A nanobody against the pyocin activator PrtN

A methionine, long, flexible and oily, sits beside a tyrosine on a helix near the start of the pyocin activator protein PrtN, from Pseudomonadota. This protein is the target, and the binder is a nanobody of 115 residues. All structures here are computed, and each outcome is a forecast of how binding changes, never a measurement.

The target sequence, which may be one domain of the protein, is: MNTPFLLIAMYDARAVIPIEWVARDFFSHLTAEKLVRKISAGDIALPLVRIEDSARCAKGVALLDLAAYIDRRVEAARKECQQLTGQG

The starting nanobody is: QVQLVESGGGLVQAGGSLRLSCAASGFTSPILIMAWYRQAPGKEREWVAAIFAASGRTKYADSVKGRFTISRDNAKNTVYLQMNSLKPEDTAVYYCYVLSDGGYWGQGTQVTVSA

Residues are numbered sequentially along each chain, without an antibody numbering scheme. Each variant is made from the baseline, the best design up to that point, and compared with it. The first baseline is the starting nanobody, which the model cannot place on the target with confidence.

The first variant, F52L/L99M, is expected to hurt binding. It replaces an aromatic ring in the binder's CDR2 loop with a branched chain, and a leucine in CDR3 with a more flexible methionine. The binder's placement remains uncertain, and neither mutation can be blamed alone.

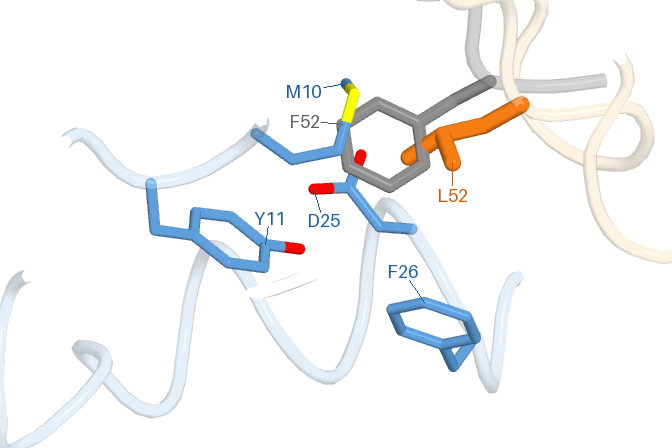
F52L near target M10, Y11, D25 and F26, with the old side chain gray, the new one orange and target residues blue, as in every close-up. Each close-up shows one of several predicted models, with close polar atoms joined by dashes; only those that persist from model to model count as bonds in the text.

I33T, in CDR1, makes the nanobody less likely to bind, by the model. Threonine keeps the branching of isoleucine but is smaller and carries a hydroxyl. Lost hydrophobic surface could matter, though there are no reliable contacts to confirm it.

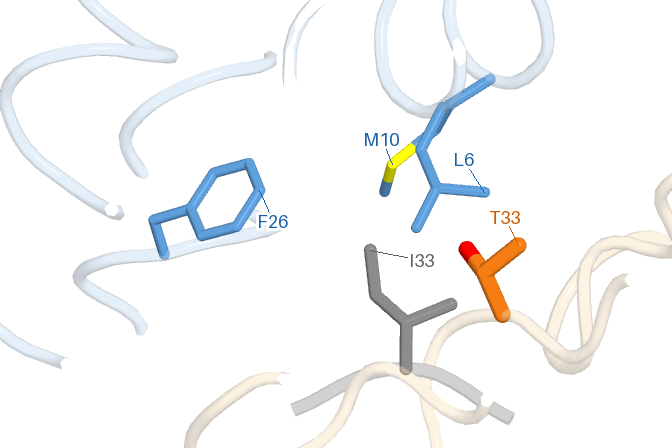
I33T with target L6, M10 and F26.

A larger residue at the same position, I33Y, is also expected to hurt. Tyrosine supplies a broad ring with a polar tip, yet the complex stays poorly defined, so added bulk is evidently not enough.

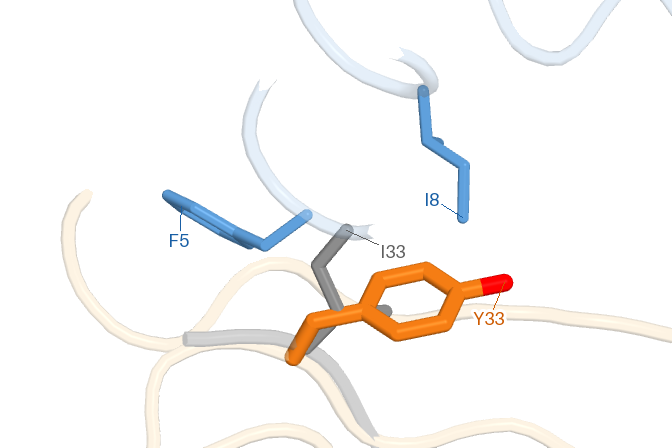
I33Y with target F5 and I8, the old binder laid onto the new pose.

With R57N, predicted binding declines. This CDR2 mutation exchanges a long, positively charged side chain for a short neutral amide, giving up reach and the ability to form a salt bridge. Whether either matters cannot be read from such uncertain structures.

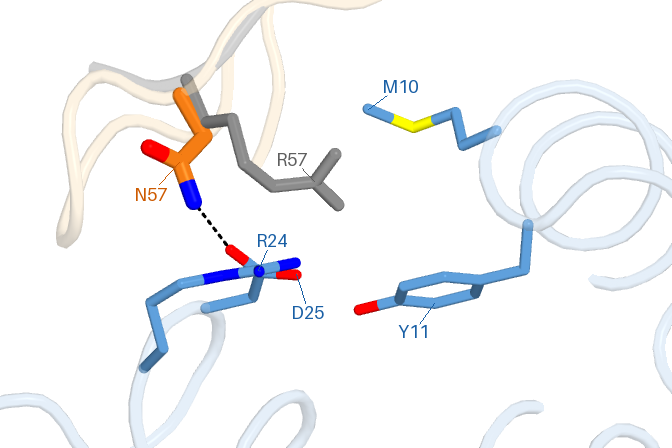
R57N with target M10, Y11, R24 and D25.

G102R is expected to hurt as well. It puts a large, charged side chain into CDR3 where glycine allowed the backbone unusual freedom. No dependable arrangement of the two proteins emerges to explain the result.

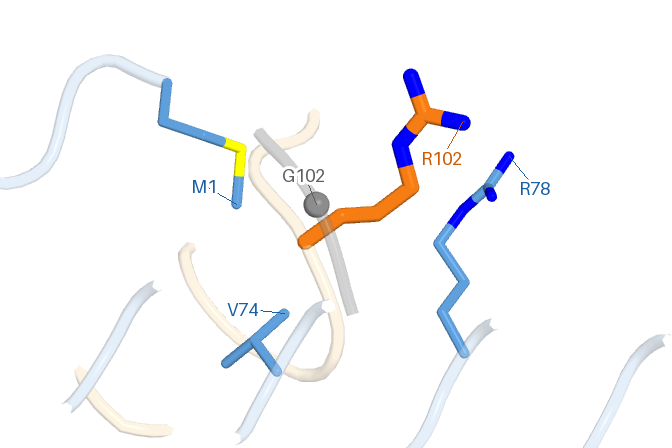
G102R with target M1, V74 and R78.

The pair R57Y/D101T leaves the binder less likely to bind, by the model. It removes a positive charge from CDR2 and a negative one from CDR3. The docking is still doubtful, and the two effects cannot be separated.

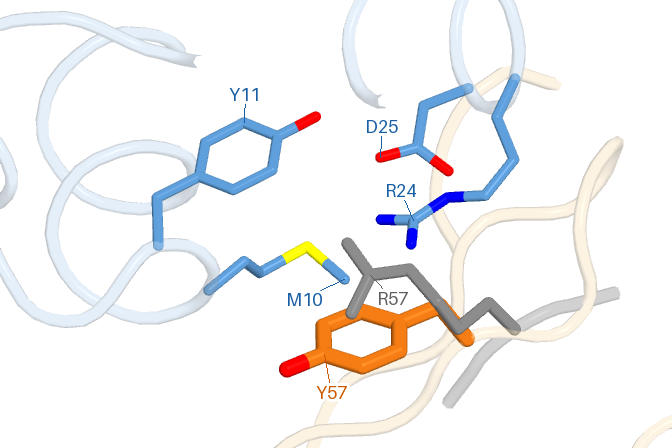
R57Y with target M10, Y11, R24 and D25.

A54P/R57Y, with both mutations in CDR2, is likewise expected to hurt. Proline restricts the loop's backbone, while tyrosine again displaces the arginine. Each variant lacking R57 has fared worse, but only R57N tests that position alone, and none gives trustworthy contacts.

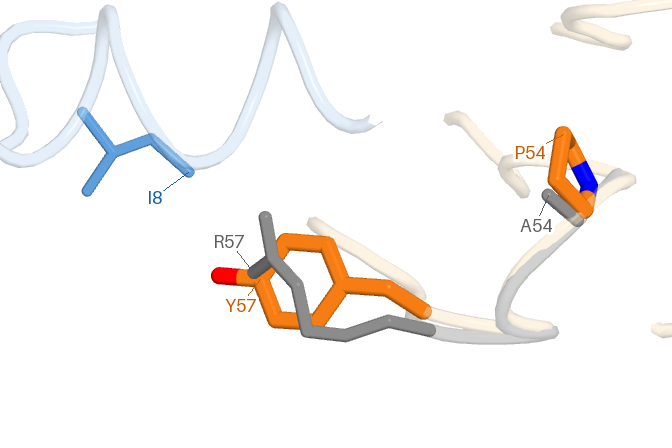
A54P/R57Y with target I8, the old binder laid onto the new pose.

I33R lowers the predicted chance of binding. A charged group now replaces the CDR1 hydrocarbon, and the binder still finds no settled position. Threonine, tyrosine and arginine are all more polar than isoleucine, which hints at a preference for a nonpolar residue here.

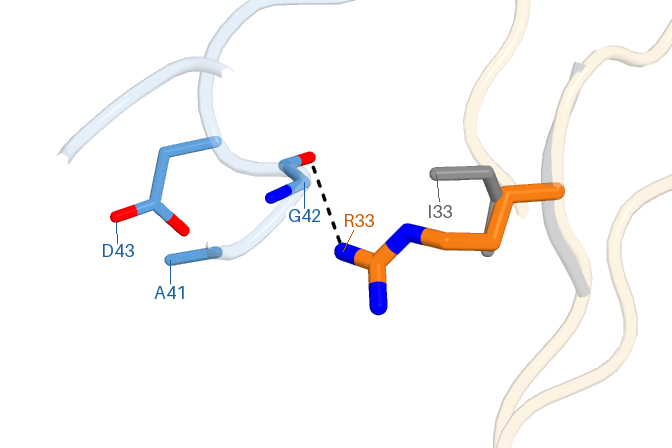
I33R with target A41, G42 and D43, the old binder laid onto the new pose.

Next door in CDR1, L32V is expected to hurt. Valine is still hydrophobic, but it is shorter and branches closer to the backbone. The structures are too uncertain to say why this modest change matters.

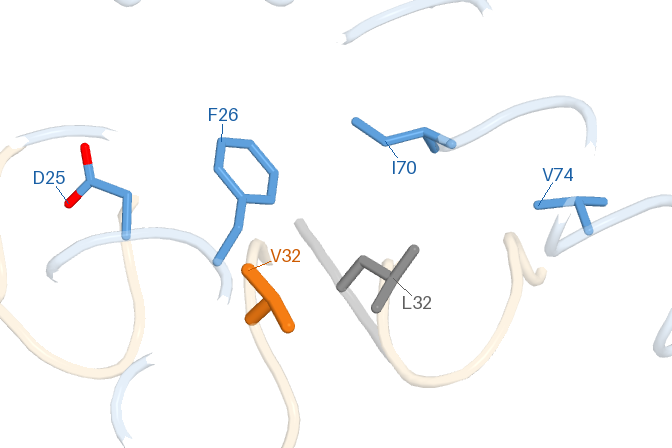
L32V with target D25, F26, I70 and V74.

F52Y is less likely to bind than the baseline, by the model. It adds only a hydroxyl to the CDR2 ring, and again no firm contacts account for the outcome. The starting sequence thus remains the baseline.

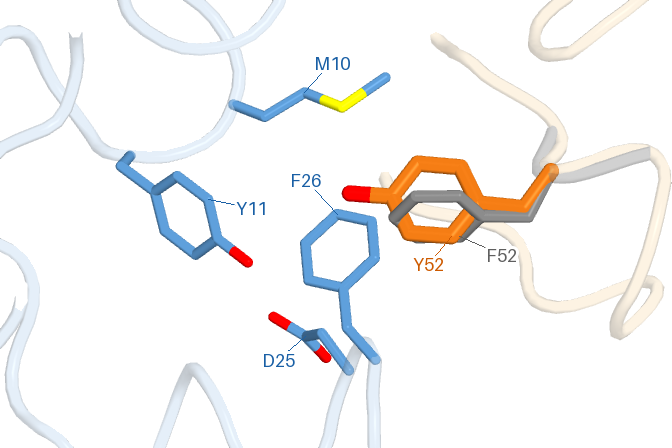
F52Y with target M10, Y11, D25 and F26, the old binder laid onto the new pose.

D101Q, in CDR3, is expected to help, and it becomes the baseline. The model now places the nanobody with confidence, with the new glutamine brushing target V74 and R78. A longer, neutral side chain may be easier to lay against this helix than a short carboxylate, which is costly to strip of water. These light contacts hardly explain the gain, however, especially as an aspartate might seem the natural partner for an arginine.

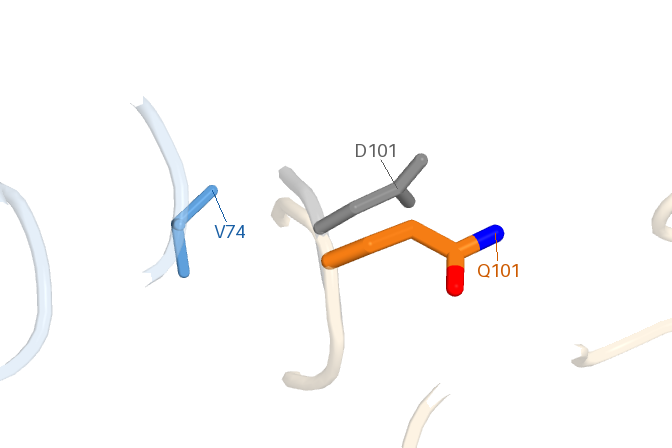
D101Q with target V74.

On this new baseline, L99R is expected to hurt badly. The CDR3 leucine makes light contact with target T3 and I70, and with arginine in its place the binder's position becomes uncertain again. A charge probably suits these uncharged neighbors poorly. The earlier methionine was also part of a losing variant, so hydrophobicity alone may not suffice, although it was never tried by itself. Leucine stays.

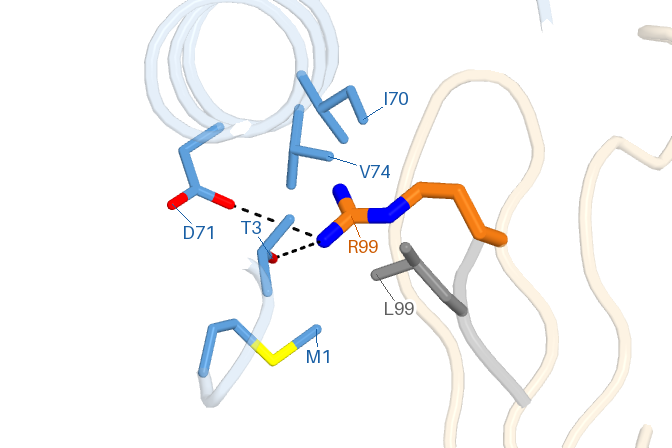
L99R with target M1, T3, I70, D71 and V74.

S100G makes the nanobody far more likely to bind, by the model, and joins D101Q in the baseline. Serine and glycine alike only graze target V74. The difference appears one residue away, where binder L99 now rests firmly against that valine. Removing the side chain plausibly lets CDR3 adopt a shape that brings the two hydrophobic groups together, so a mutation can act through its neighbor.

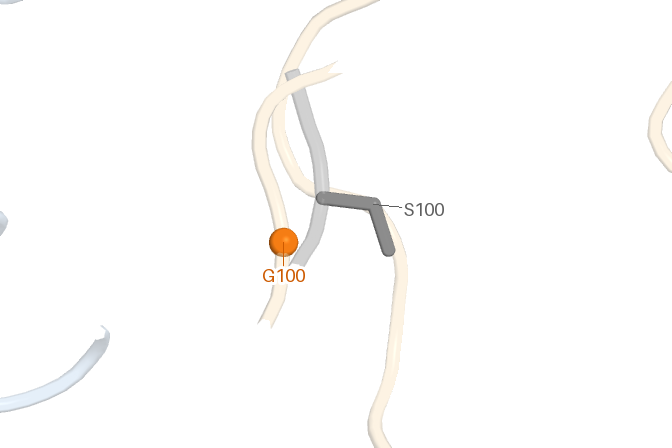
S100G, with no target residue close enough to be drawn.

F52I/Y104R is expected to help, and both mutations are carried forward. The phenylalanine in CDR2 lies against target M10, Y11, D25 and F26, whereas the smaller isoleucine keeps only M10 and D25. In CDR3, Y104 has no consistent partner on the target, and its replacement puts a positive charge near target R78, which would ordinarily be unfavorable.

Neither local change looks like a gain, but the surrounding interface shifts. Binder R57 now lies along target M10 and hydrogen bonds to its backbone, and binder Q101 presses against target R78. In exchange, binder I33 and A50 lose their close packing with M10, and the hydrogen bond from binder Y37 to target N2 disappears. The new contacts may outweigh the old, but neither mutation is isolated. Leucine at 52 belonged to a losing pair on the starting sequence, so there is no general case for a smaller residue there.

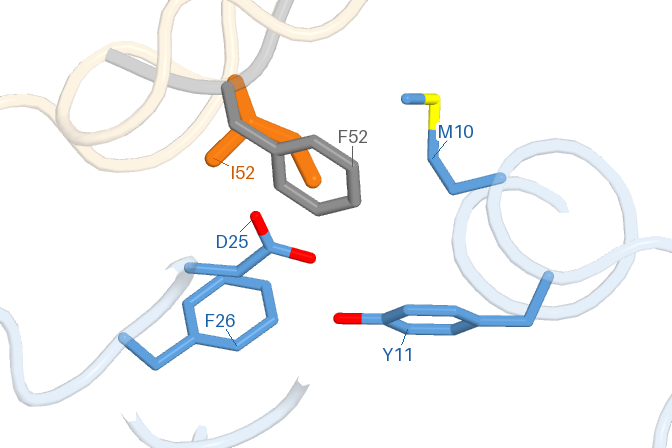
F52I with target M10, Y11, D25 and F26.

A50F, in CDR2, is expected to hurt, and the alanine is kept. Alanine only skims target L6 and M10, while phenylalanine sits snugly against L6, A9 and M10. At the same time, binder R57 loses both its hydrogen bond to the M10 backbone and its salt bridge with target D25. The ring seems to buy hydrophobic contact at the cost of more valuable polar bonds, so apparent spare room is not always worth filling.

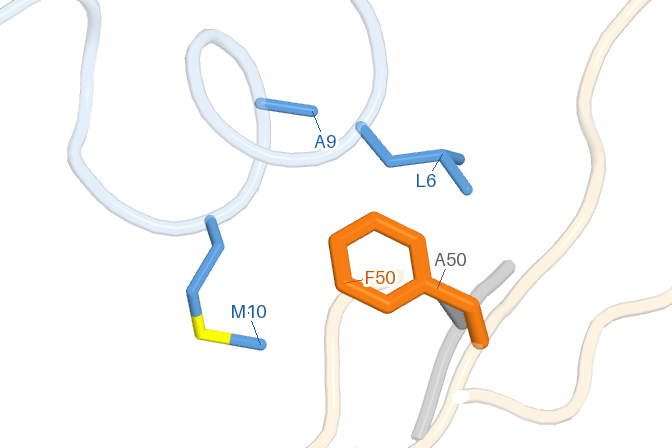
A50F with target L6, A9 and M10.

With I33E, the design is much less likely to bind, by the model. The baseline isoleucine nestles against target F26, and the glutamate variant can no longer be placed reliably. Burying a carboxylate beside a nonpolar ring is probably costly, an inference consistent with the three other polar replacements at this position.

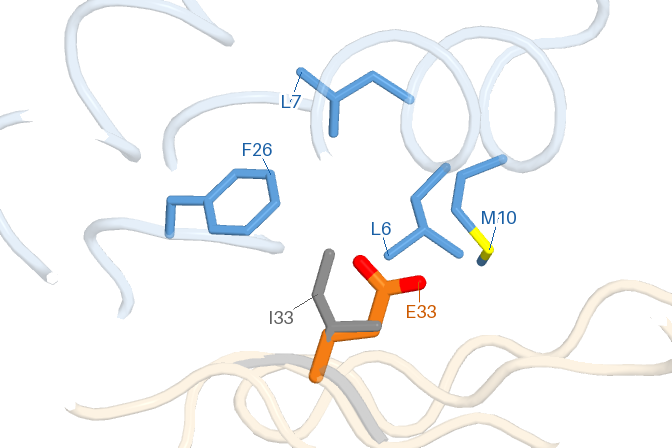
I33E with target L6, L7, M10 and F26, the variant laid onto the earlier design's pose.

The best design overall is F52I/S100G/D101Q/Y104R. It is far more likely to bind than the starting nanobody, by the model, and its predicted interface is confident.

Its sequence is: QVQLVESGGGLVQAGGSLRLSCAASGFTSPILIMAWYRQAPGKEREWVAAIIAASGRTKYADSVKGRFTISRDNAKNTVYLQMNSLKPEDTAVYYCYVLGQGGRWGQGTQVTVSA

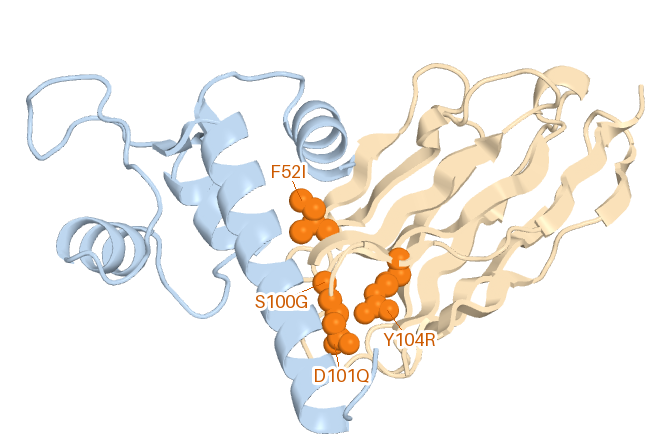
The whole final complex, with the target pale blue, the binder pale orange and the side chains that differ from the start as orange spheres.

The predictions favor a binder that surrounds target M10 and secures the polar groups nearby. Binder I52, R57 and K59 all lie against that methionine. Position 57 appears to need a long, positive side chain, since its arginine bonds to the M10 backbone, covers target Y11 and forms a salt bridge with target D25, despite the nearby positive charge of target R24. Binder S55 adds a hydrogen bond to D25, and K59 pairs with target D12. Nonpolar packing comes from binder I33 on target F26, W47 on target A9, and Y97 on target N2 and L6, although W47, S55, K59 and Y97 were never varied.

Along the helix bearing target V74, the model prefers leucine at binder position 99, against target T3 and V74, followed by glycine at 100. A neutral glutamine at 101 reaches target A77, R78 and C81, and glycine at 102 makes a backbone-to-backbone hydrogen bond with V74. I52 and R104 are supported only as a pair, and the like charge of R104 near target R78 is not a feature to copy on its own. The predictions argue against polar or charged residues at 33, arginine at 99 or 102, replacing R57, and bulk at 50 that disturbs the bonds R57 makes.